The starting design is an 80-residue minibinder with two strands near its N-terminus followed by a helix, and the model cannot place it against its target with any certainty. That target is the SufBD core domain-containing protein of the SUF iron-sulfur cluster assembly system from Candidatus Woykebacteria. All structures and binding outcomes here are predictions from modelled complexes, not measurements.

Target sequence: MNYLLTDAKDNLELRVTKNQKHYVLEKLLDYDKEVTSSTKIVIEENGEVYYFLLLSGGSQVSKSIEIVLKGDFSKATILGVYLGEKDQKYHLRVVSNHQGSDSRALTWINGVLYGQSSSNFDGMVKIDSGLHRVNSYLANHVLILGDEASANAIPSLEIESDDVKCSHEATVGQVGDAEMFYLQSRGLTADQAEKLLTQGFFESVTSKIENKEFRLKVSEFMERNSKDVISNKITQ

Starting binder: MKRYRVIVEGKNGVKDEMPIISKNVKKAIKVAIKTAMQSSKKLAELIDDESFEELVNKKGEYTPDKEYEGKNYTVIVEEI

This is the structural model for those sequences.
Amino acid sequence: MNYLLTDAKDNLELRVTKNQKHYVLEKLLDYDKEVTSSTKIVIEENGEVYYFLLLSGGSQVSKSIEIVLKGDFSKATILGVYLGEKDQKYHLRVVSNHQGSDSRALTWINGVLYGQSSSNFDGMVKIDSGLHRVNSYLANHVLILGDEASANAIPSLEIESDDVKCSHEATVGQVGDAEMFYLQSRGLTADQAEKLLTQGFFESVTSKIENKEFRLKVSEFMERNSKDVISNKITQ
Amino acid sequence: MKRYRVIVEGKNGVKDEMPIISKNVKKAIKVAIKTAMQSSKKLAELIDDESFEELVNKKGEYTPDKEYEGKNYTVIVEEI
Repeated sequence: MNYLLTDAKDNLELRVTKNQKHYVLEKLLDYDKEVTSSTKIVIEENGEVYYFLLLSGGSQVSKSIEIVLKGDFSKATILGVYLGEKDQKYHLRVVSNHQGSDSRALTWINGVLYGQSSSNFDGMVKIDSGLHRVNSYLANHVLILGDEASANAIPSLEIESDDVKCSHEATVGQVGDAEMFYLQSRGLTADQAEKLLTQGFFESVTSKIENKEFRLKVSEFMERNSKDVISNKITQ
Repeated sequence: MKRYRVIVEGKNGVKDEMPIISKNVKKAIKVAIKTAMQSSKKLAELIDDESFEELVNKKGEYTPDKEYEGKNYTVIVEEI
């Protein structure tokens, strides 16, 4: 497996050459004050990238990800989760830039926001003219658990070919008082209920990882992050 | 290229809103309706082929800051 583990605070430029598969995990789990970084991945003919973004650190994070599906039959699967606590701010820009026919992109990034944290997700699907059989999907779903947390997610489109299938989903949802009350009436504390909702929300993304070895690597960092949160709340 | 805000709204109250970068209003409308149908089953059920073809194939000029009526849906276009 061509596997790359990097810190999301660092810039990354990657070229996926013809017929190659790359697996990329970018993570930021430790608190830094401000992070600004960019990732650019150019995918040649019949190349494939499987990317995962894992964010739970940083006081303000501005990250731009551009995936250029340059060659015919190029494929990108861009997954991610982010967790906002306290007053953290996430600004994420994700662009799927289709330049090849028969290219396919899936972007699915979920966020969970506690406290006064916020996120702005600026997703874009760009499809050049004269292409055929292009398929692109872009989703950002945010679960608001903090009373003062907020999110904005409206994906934009620049589509210049007719033979395309393009769809998008962008939702920002809060847990209703009735849902929290129900979980707590079943014996969960507020913290336990929120953790259960957060874990399920993130697992809806990690379950989309097809390669078992890559899923294990992502899950190892997800479990470490969850244990830190669980350990702190339980021992307090 | 110009930037448009396009809203596709069904009579059932379901809507899809998207910023679109396009050469002209007509293409922006076409992209918006197709994407809305592919993104929302509830809108797809309201947008039949005949109404779609009639709306996107009208003769004459398509202009921004206007509402376009389909059979069970409307399309609002604003230049932004």

## Candidate 1: T35I

The predicted binding outlook for T35I is negative. The substitution trades a hydroxyl in the binder's first helix for more hydrocarbon. Neither version docks convincingly, so there are no contacts to explain the decline, and the starting design remains the reference.

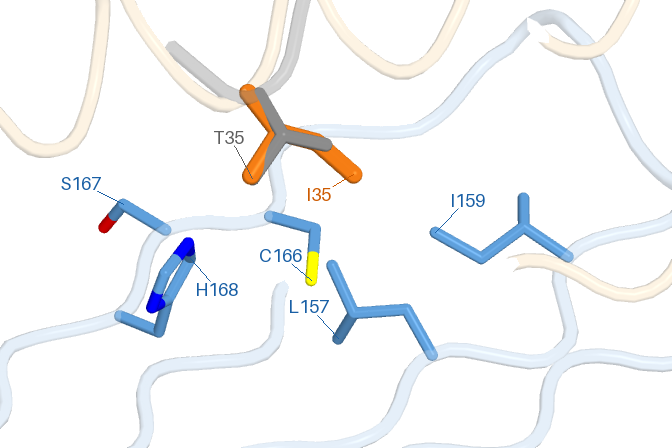
T35I near target Leu157, Ile159 and Cys166 to His168, with the old side chain gray, the new one orange and target residues blue. Each close-up shows one of several predicted models, with close polar atoms joined by dashes; only those that persist from model to model count as bonds in the text.

## Candidate 2: V31G

Introducing V31G lowers the binder's predicted affinity. Glycine removes a hydrophobic side chain from the same helix and tends to loosen helices. Either effect could matter, but with the placement still uncertain, neither can be confirmed. Val31 stays.

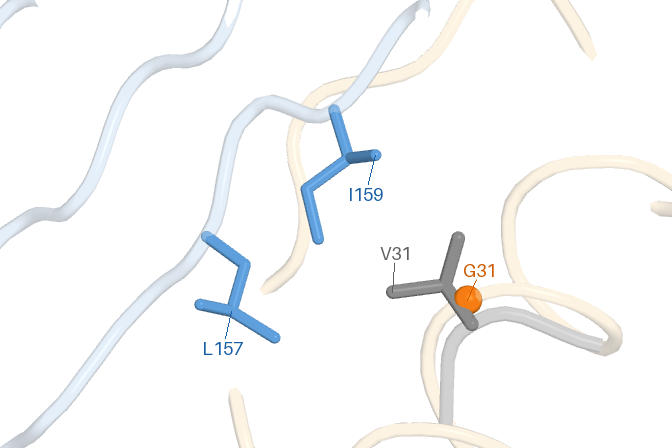
V31G with target Leu157 and Ile159.

## Candidate 3: S39M

As a variant of the reference, S39M is predicted to be a weaker binder. A small polar residue farther along the helix becomes long and nonpolar. Again no reliable binding mode emerges to tell us why, and Ser39 is kept.

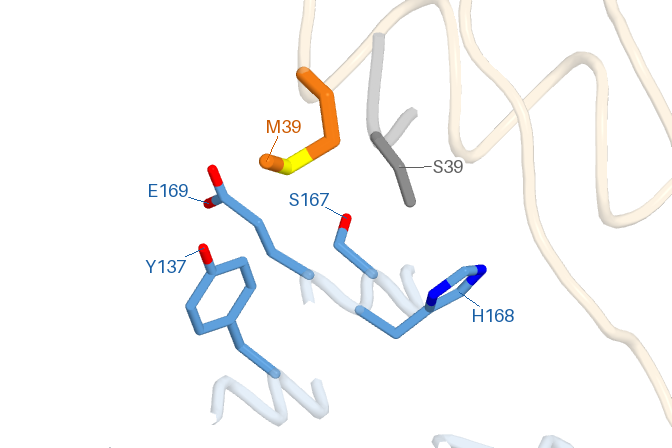
S39M with target Tyr137, Ser167, His168 and Glu169.

## Candidate 4: K27R

Variant K27R behaves in the model as a greatly improved binder. With lysine at this helix position the complex is unresolved, whereas with arginine it settles. Arg27 forms a salt bridge with target Asp162, hydrogen-bonds to the backbone of target Ile159 and Ser161, and lies against Glu160.

Both side chains are positive, so charge alone cannot be the explanation. Arginine's flat guanidinium group donates hydrogen bonds in several directions, which probably lets it hold a carboxylate and the backbone of this acidic loop together. K27R becomes the reference.

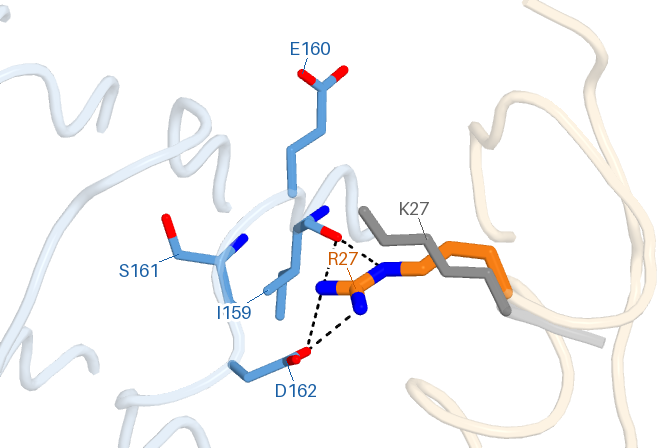
K27R with target Ile159, Glu160, Ser161 and Asp162.

## Candidate 5: Q38D

Swap in Q38D and the computed binding weakens. Gln38, on the binder's helix, hydrogen-bonds to the backbone of Cys166 in a target strand. The shorter aspartate gives up that bond, instead resting against target Lys165 and bonding to Ser167 through its own backbone. The lost link to Cys166 may be the cost, and glutamine is retained.

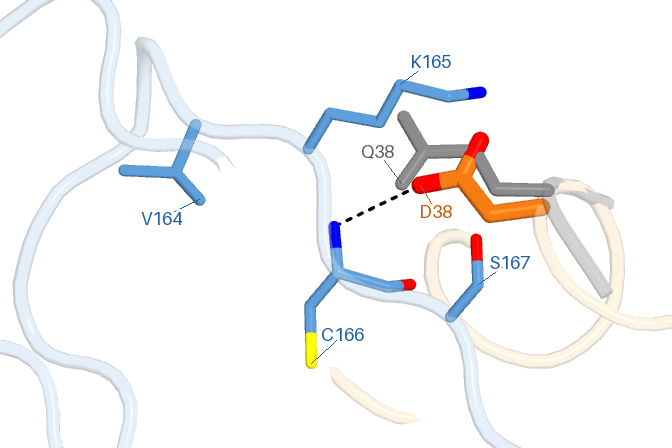
Q38D with target Val164, Lys165, Cys166 and Ser167.

## Candidate 6: K34E

For K34E, the predicted outlook is strongly negative. Lys34 of the binder's helix only grazes target Asp162, yet with glutamate there the complex no longer has a dependable orientation. The likely cause is repulsion from the acidic loop that Arg27 holds. Charge acts at a distance, so even a marginal contact can matter. Lys34 stays.

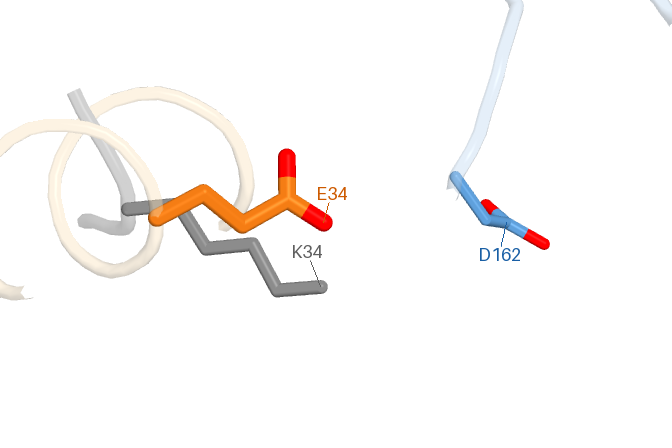
K34E with target Asp162.

## Candidate 7: P19N

Introducing P19N raises the predicted affinity substantially. Pro19, in the binder's second strand, sits against target Ile154 and Ser156 and makes a main-chain hydrogen bond with Leu157. Asn19 keeps the Ser156 and Leu157 interactions and extends the main-chain pairing to target Pro155. Proline has no amide hydrogen to donate, so replacing it plausibly lets the strand pair more fully.

The neighbours adjust too. Binder Glu17 now meets target Ile154 and binder Ile20 meets Leu157, while Asp16 and Met18 lose their packing against target His168, as does Arg27 against Glu160. The reference is now K27R/P19N.

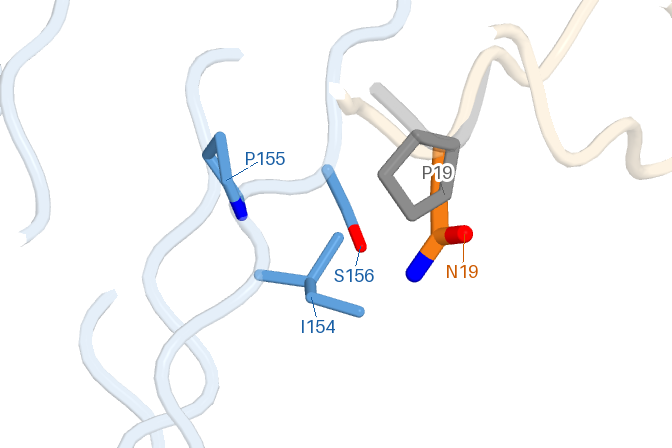
P19N with target Ile154, Pro155 and Ser156.

## Candidate 8: Q38D

As a variant of the new reference, Q38D is predicted to bind about equally well. This time Asp38 preserves the hydrogen bond to the target's Cys166 backbone, while also touching Lys165 and Ser167. That fits the earlier result: aspartate seems tolerable when this bond survives, and the same substitution can read differently in another background. With no clear gain, Gln38 remains.

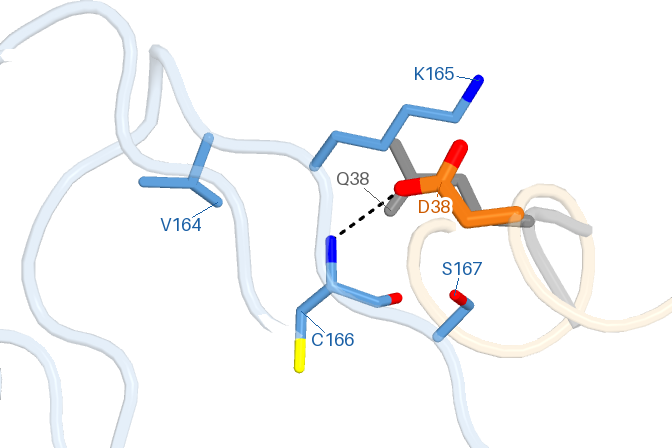
Q38D with target Val164, Lys165, Cys166 and Ser167.

## Candidate 9: N19Q

Variant N19Q is modelled as a compromised binder. Glutamine keeps the strand's main-chain bonds to target Pro155 and Leu157 and the contact with Ser156, and binder Lys34 even gains a hydrogen bond to the Asp162 backbone. The contacts do not explain the drop. A free backbone amide is apparently only part of what this position needs, and Asn19 is kept.

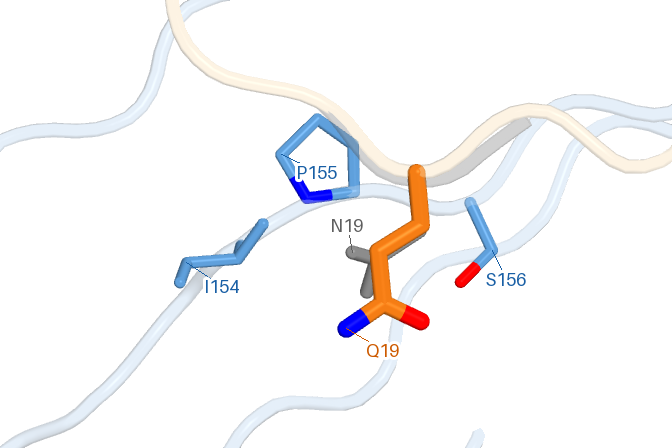
N19Q with target Ile154, Pro155 and Ser156.

## Candidate 10: R27L

Swap in R27L and the binder is expected to hold more weakly. Leucine lies along the target from Ile159 to Asp162, but cannot reproduce arginine's salt bridge to Asp162 or its hydrogen bond to the Ile159 backbone.

Elsewhere, binder Asp16 and Met18 regain packing with target His168, and Asn19 bonds to Ser156. Binder Met1, Arg3 and Ile20 lose their contacts with Glu158, Ser156 and Leu157, respectively. Nonpolar coverage seems a poor exchange for polar bonds at this loop, so Arg27 stays.

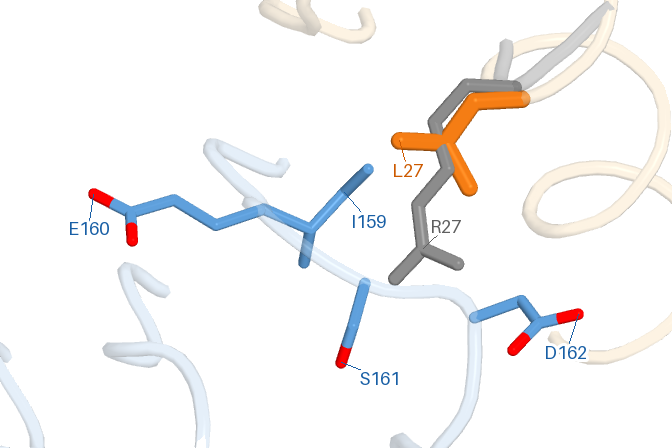
R27L with target Ile159, Glu160, Ser161 and Asp162.

## Candidate 11: R27E

The computed binding outlook for R27E is negative. The Asp162 salt bridge and Ile159 backbone bond disappear, and Glu27 finds no lasting partner on the target. A carboxylate is presumably unwelcome beside target Glu160 and Asp162. Together with lysine and leucine, this suggests the site rewards positive charge combined with arginine's hydrogen-bonding geometry. The reference is unchanged.

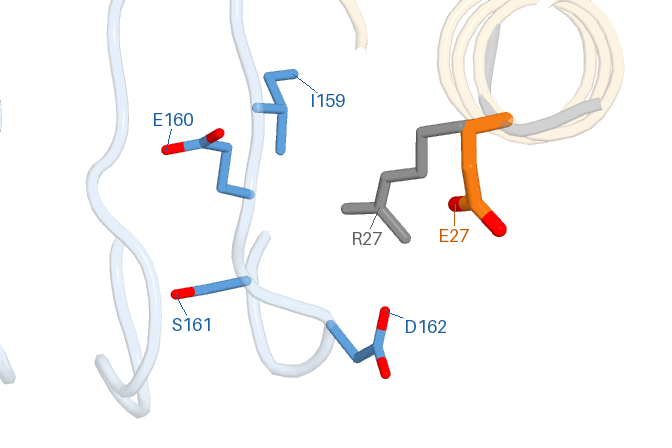
R27E with target Ile159, Glu160, Ser161 and Asp162.

## Candidate 12: I21N

Introducing I21N leaves the predicted affinity essentially unchanged. Ile21, in the binder's second strand, pairs through its backbone with target Leu157 and leans on Glu158. Asparagine does both and adds a hydrogen bond to Glu158, while binder Ile20 loses touch with Leu157. Gain and loss may cancel, or the backbone may simply matter most here. Ile21 is retained.

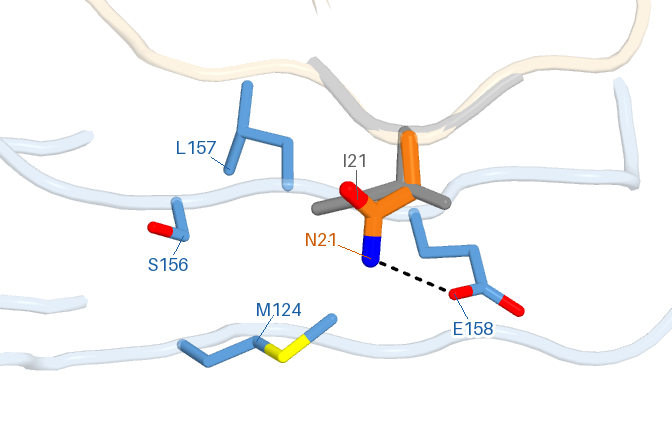
I21N with target Met124, Ser156, Leu157 and Glu158.

## Candidate 13: K23I

As a variant of the reference, K23I is a weaker binder by prediction. Neither residue at this binder loop position engages the target consistently, so direct contacts offer no explanation. Losing a positive charge near an acidic surface might contribute, but that is conjecture. Lys23 stays.

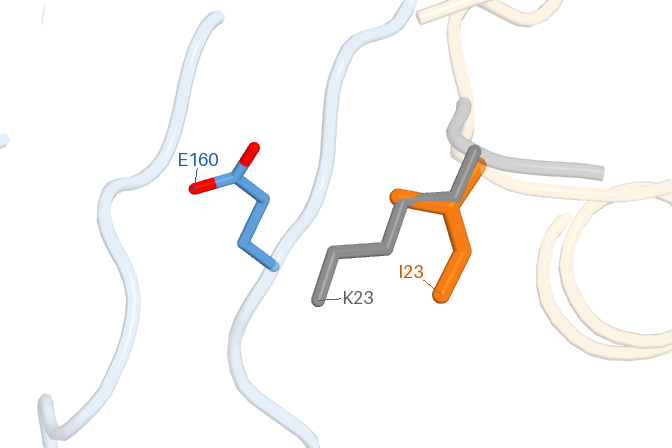
K23I with target Glu160.

## Candidate 14: S39L

Variant S39L behaves in the model as a severely compromised binder. Ser39, on the helix, nestles against target Ser167 and His168 and hydrogen-bonds to the His168 backbone. Leucine loses that bond and the Ser167 contact, lying instead against His168 and Glu169. A new contact between binder Ile21 and target Met124 does not compensate.

Methionine also fared worse here, albeit in an undocked design, so this spot probably suits a small hydroxyl better than nonpolar bulk. Ser39 is kept.

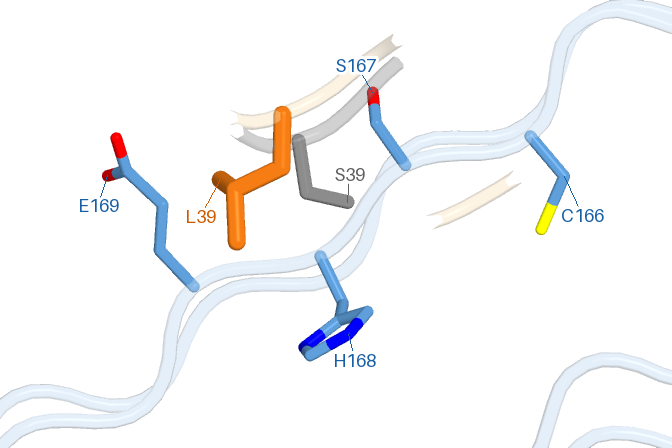
S39L with target Cys166, Ser167, His168 and Glu169.

## Candidate 15: D16L

Swap in D16L and predicted binding falls sharply. Asp16, in the binder's second strand, hydrogen-bonds to target His168, whereas leucine merely brushes it. Binder Ser39 also loses its packing against that histidine. One substitution thus disturbs the hold on His168 from both strand and helix, which may explain the size of the effect. Asp16 remains.

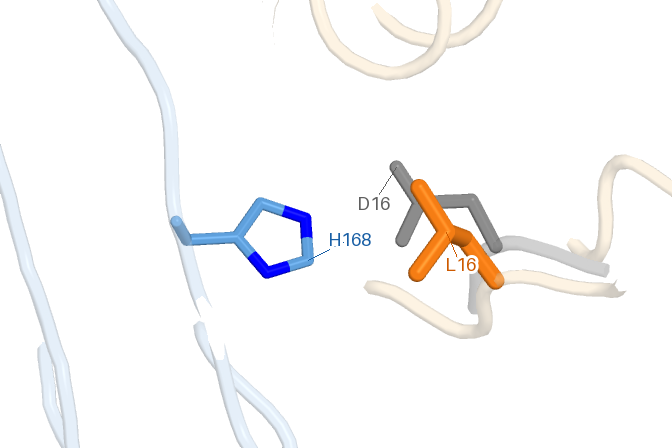
D16L with target His168.

## The resulting design

The best design is K27R/P19N, predicted to bind far better than the start and with a confidently modelled interface.

Final binder: MKRYRVIVEGKNGVKDEMNIISKNVKRAIKVAIKTAMQSSKKLAELIDDESFEELVNKKGEYTPDKEYEGKNYTVIVEEI

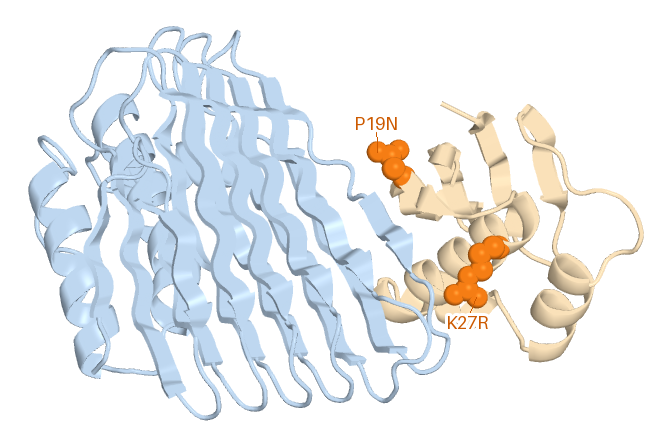
The whole final complex, with the target pale blue, the binder pale orange and the side chains that differ from the start as orange spheres.

## What this target wants

The predictions favor a binder strand that pairs with the target backbone at Pro155 and Leu157, through binder positions 19 and 21. Asparagine does best of the residues tried at 19, ahead of both proline and glutamine, while 21 accepts isoleucine or asparagine. Binder Ile20, Val31 and Thr35 cover target Leu157 and Ile159, though the helix pair was varied only before the design docked.

At the acidic loop around target Asp162, they favor arginine at binder position 27, with Lys30 adding a salt bridge and Lys34 nearby. Along target Cys166 to His168, they favor polar partners: a hydrogen-bonding residue at binder position 38, a small serine at 39 and aspartate at 16.

The substitutions to avoid, by these predictions, are acidic residues facing the loop at 27 or 34, and nonpolar replacements for Asp16, Lys23, Arg27 or Ser39.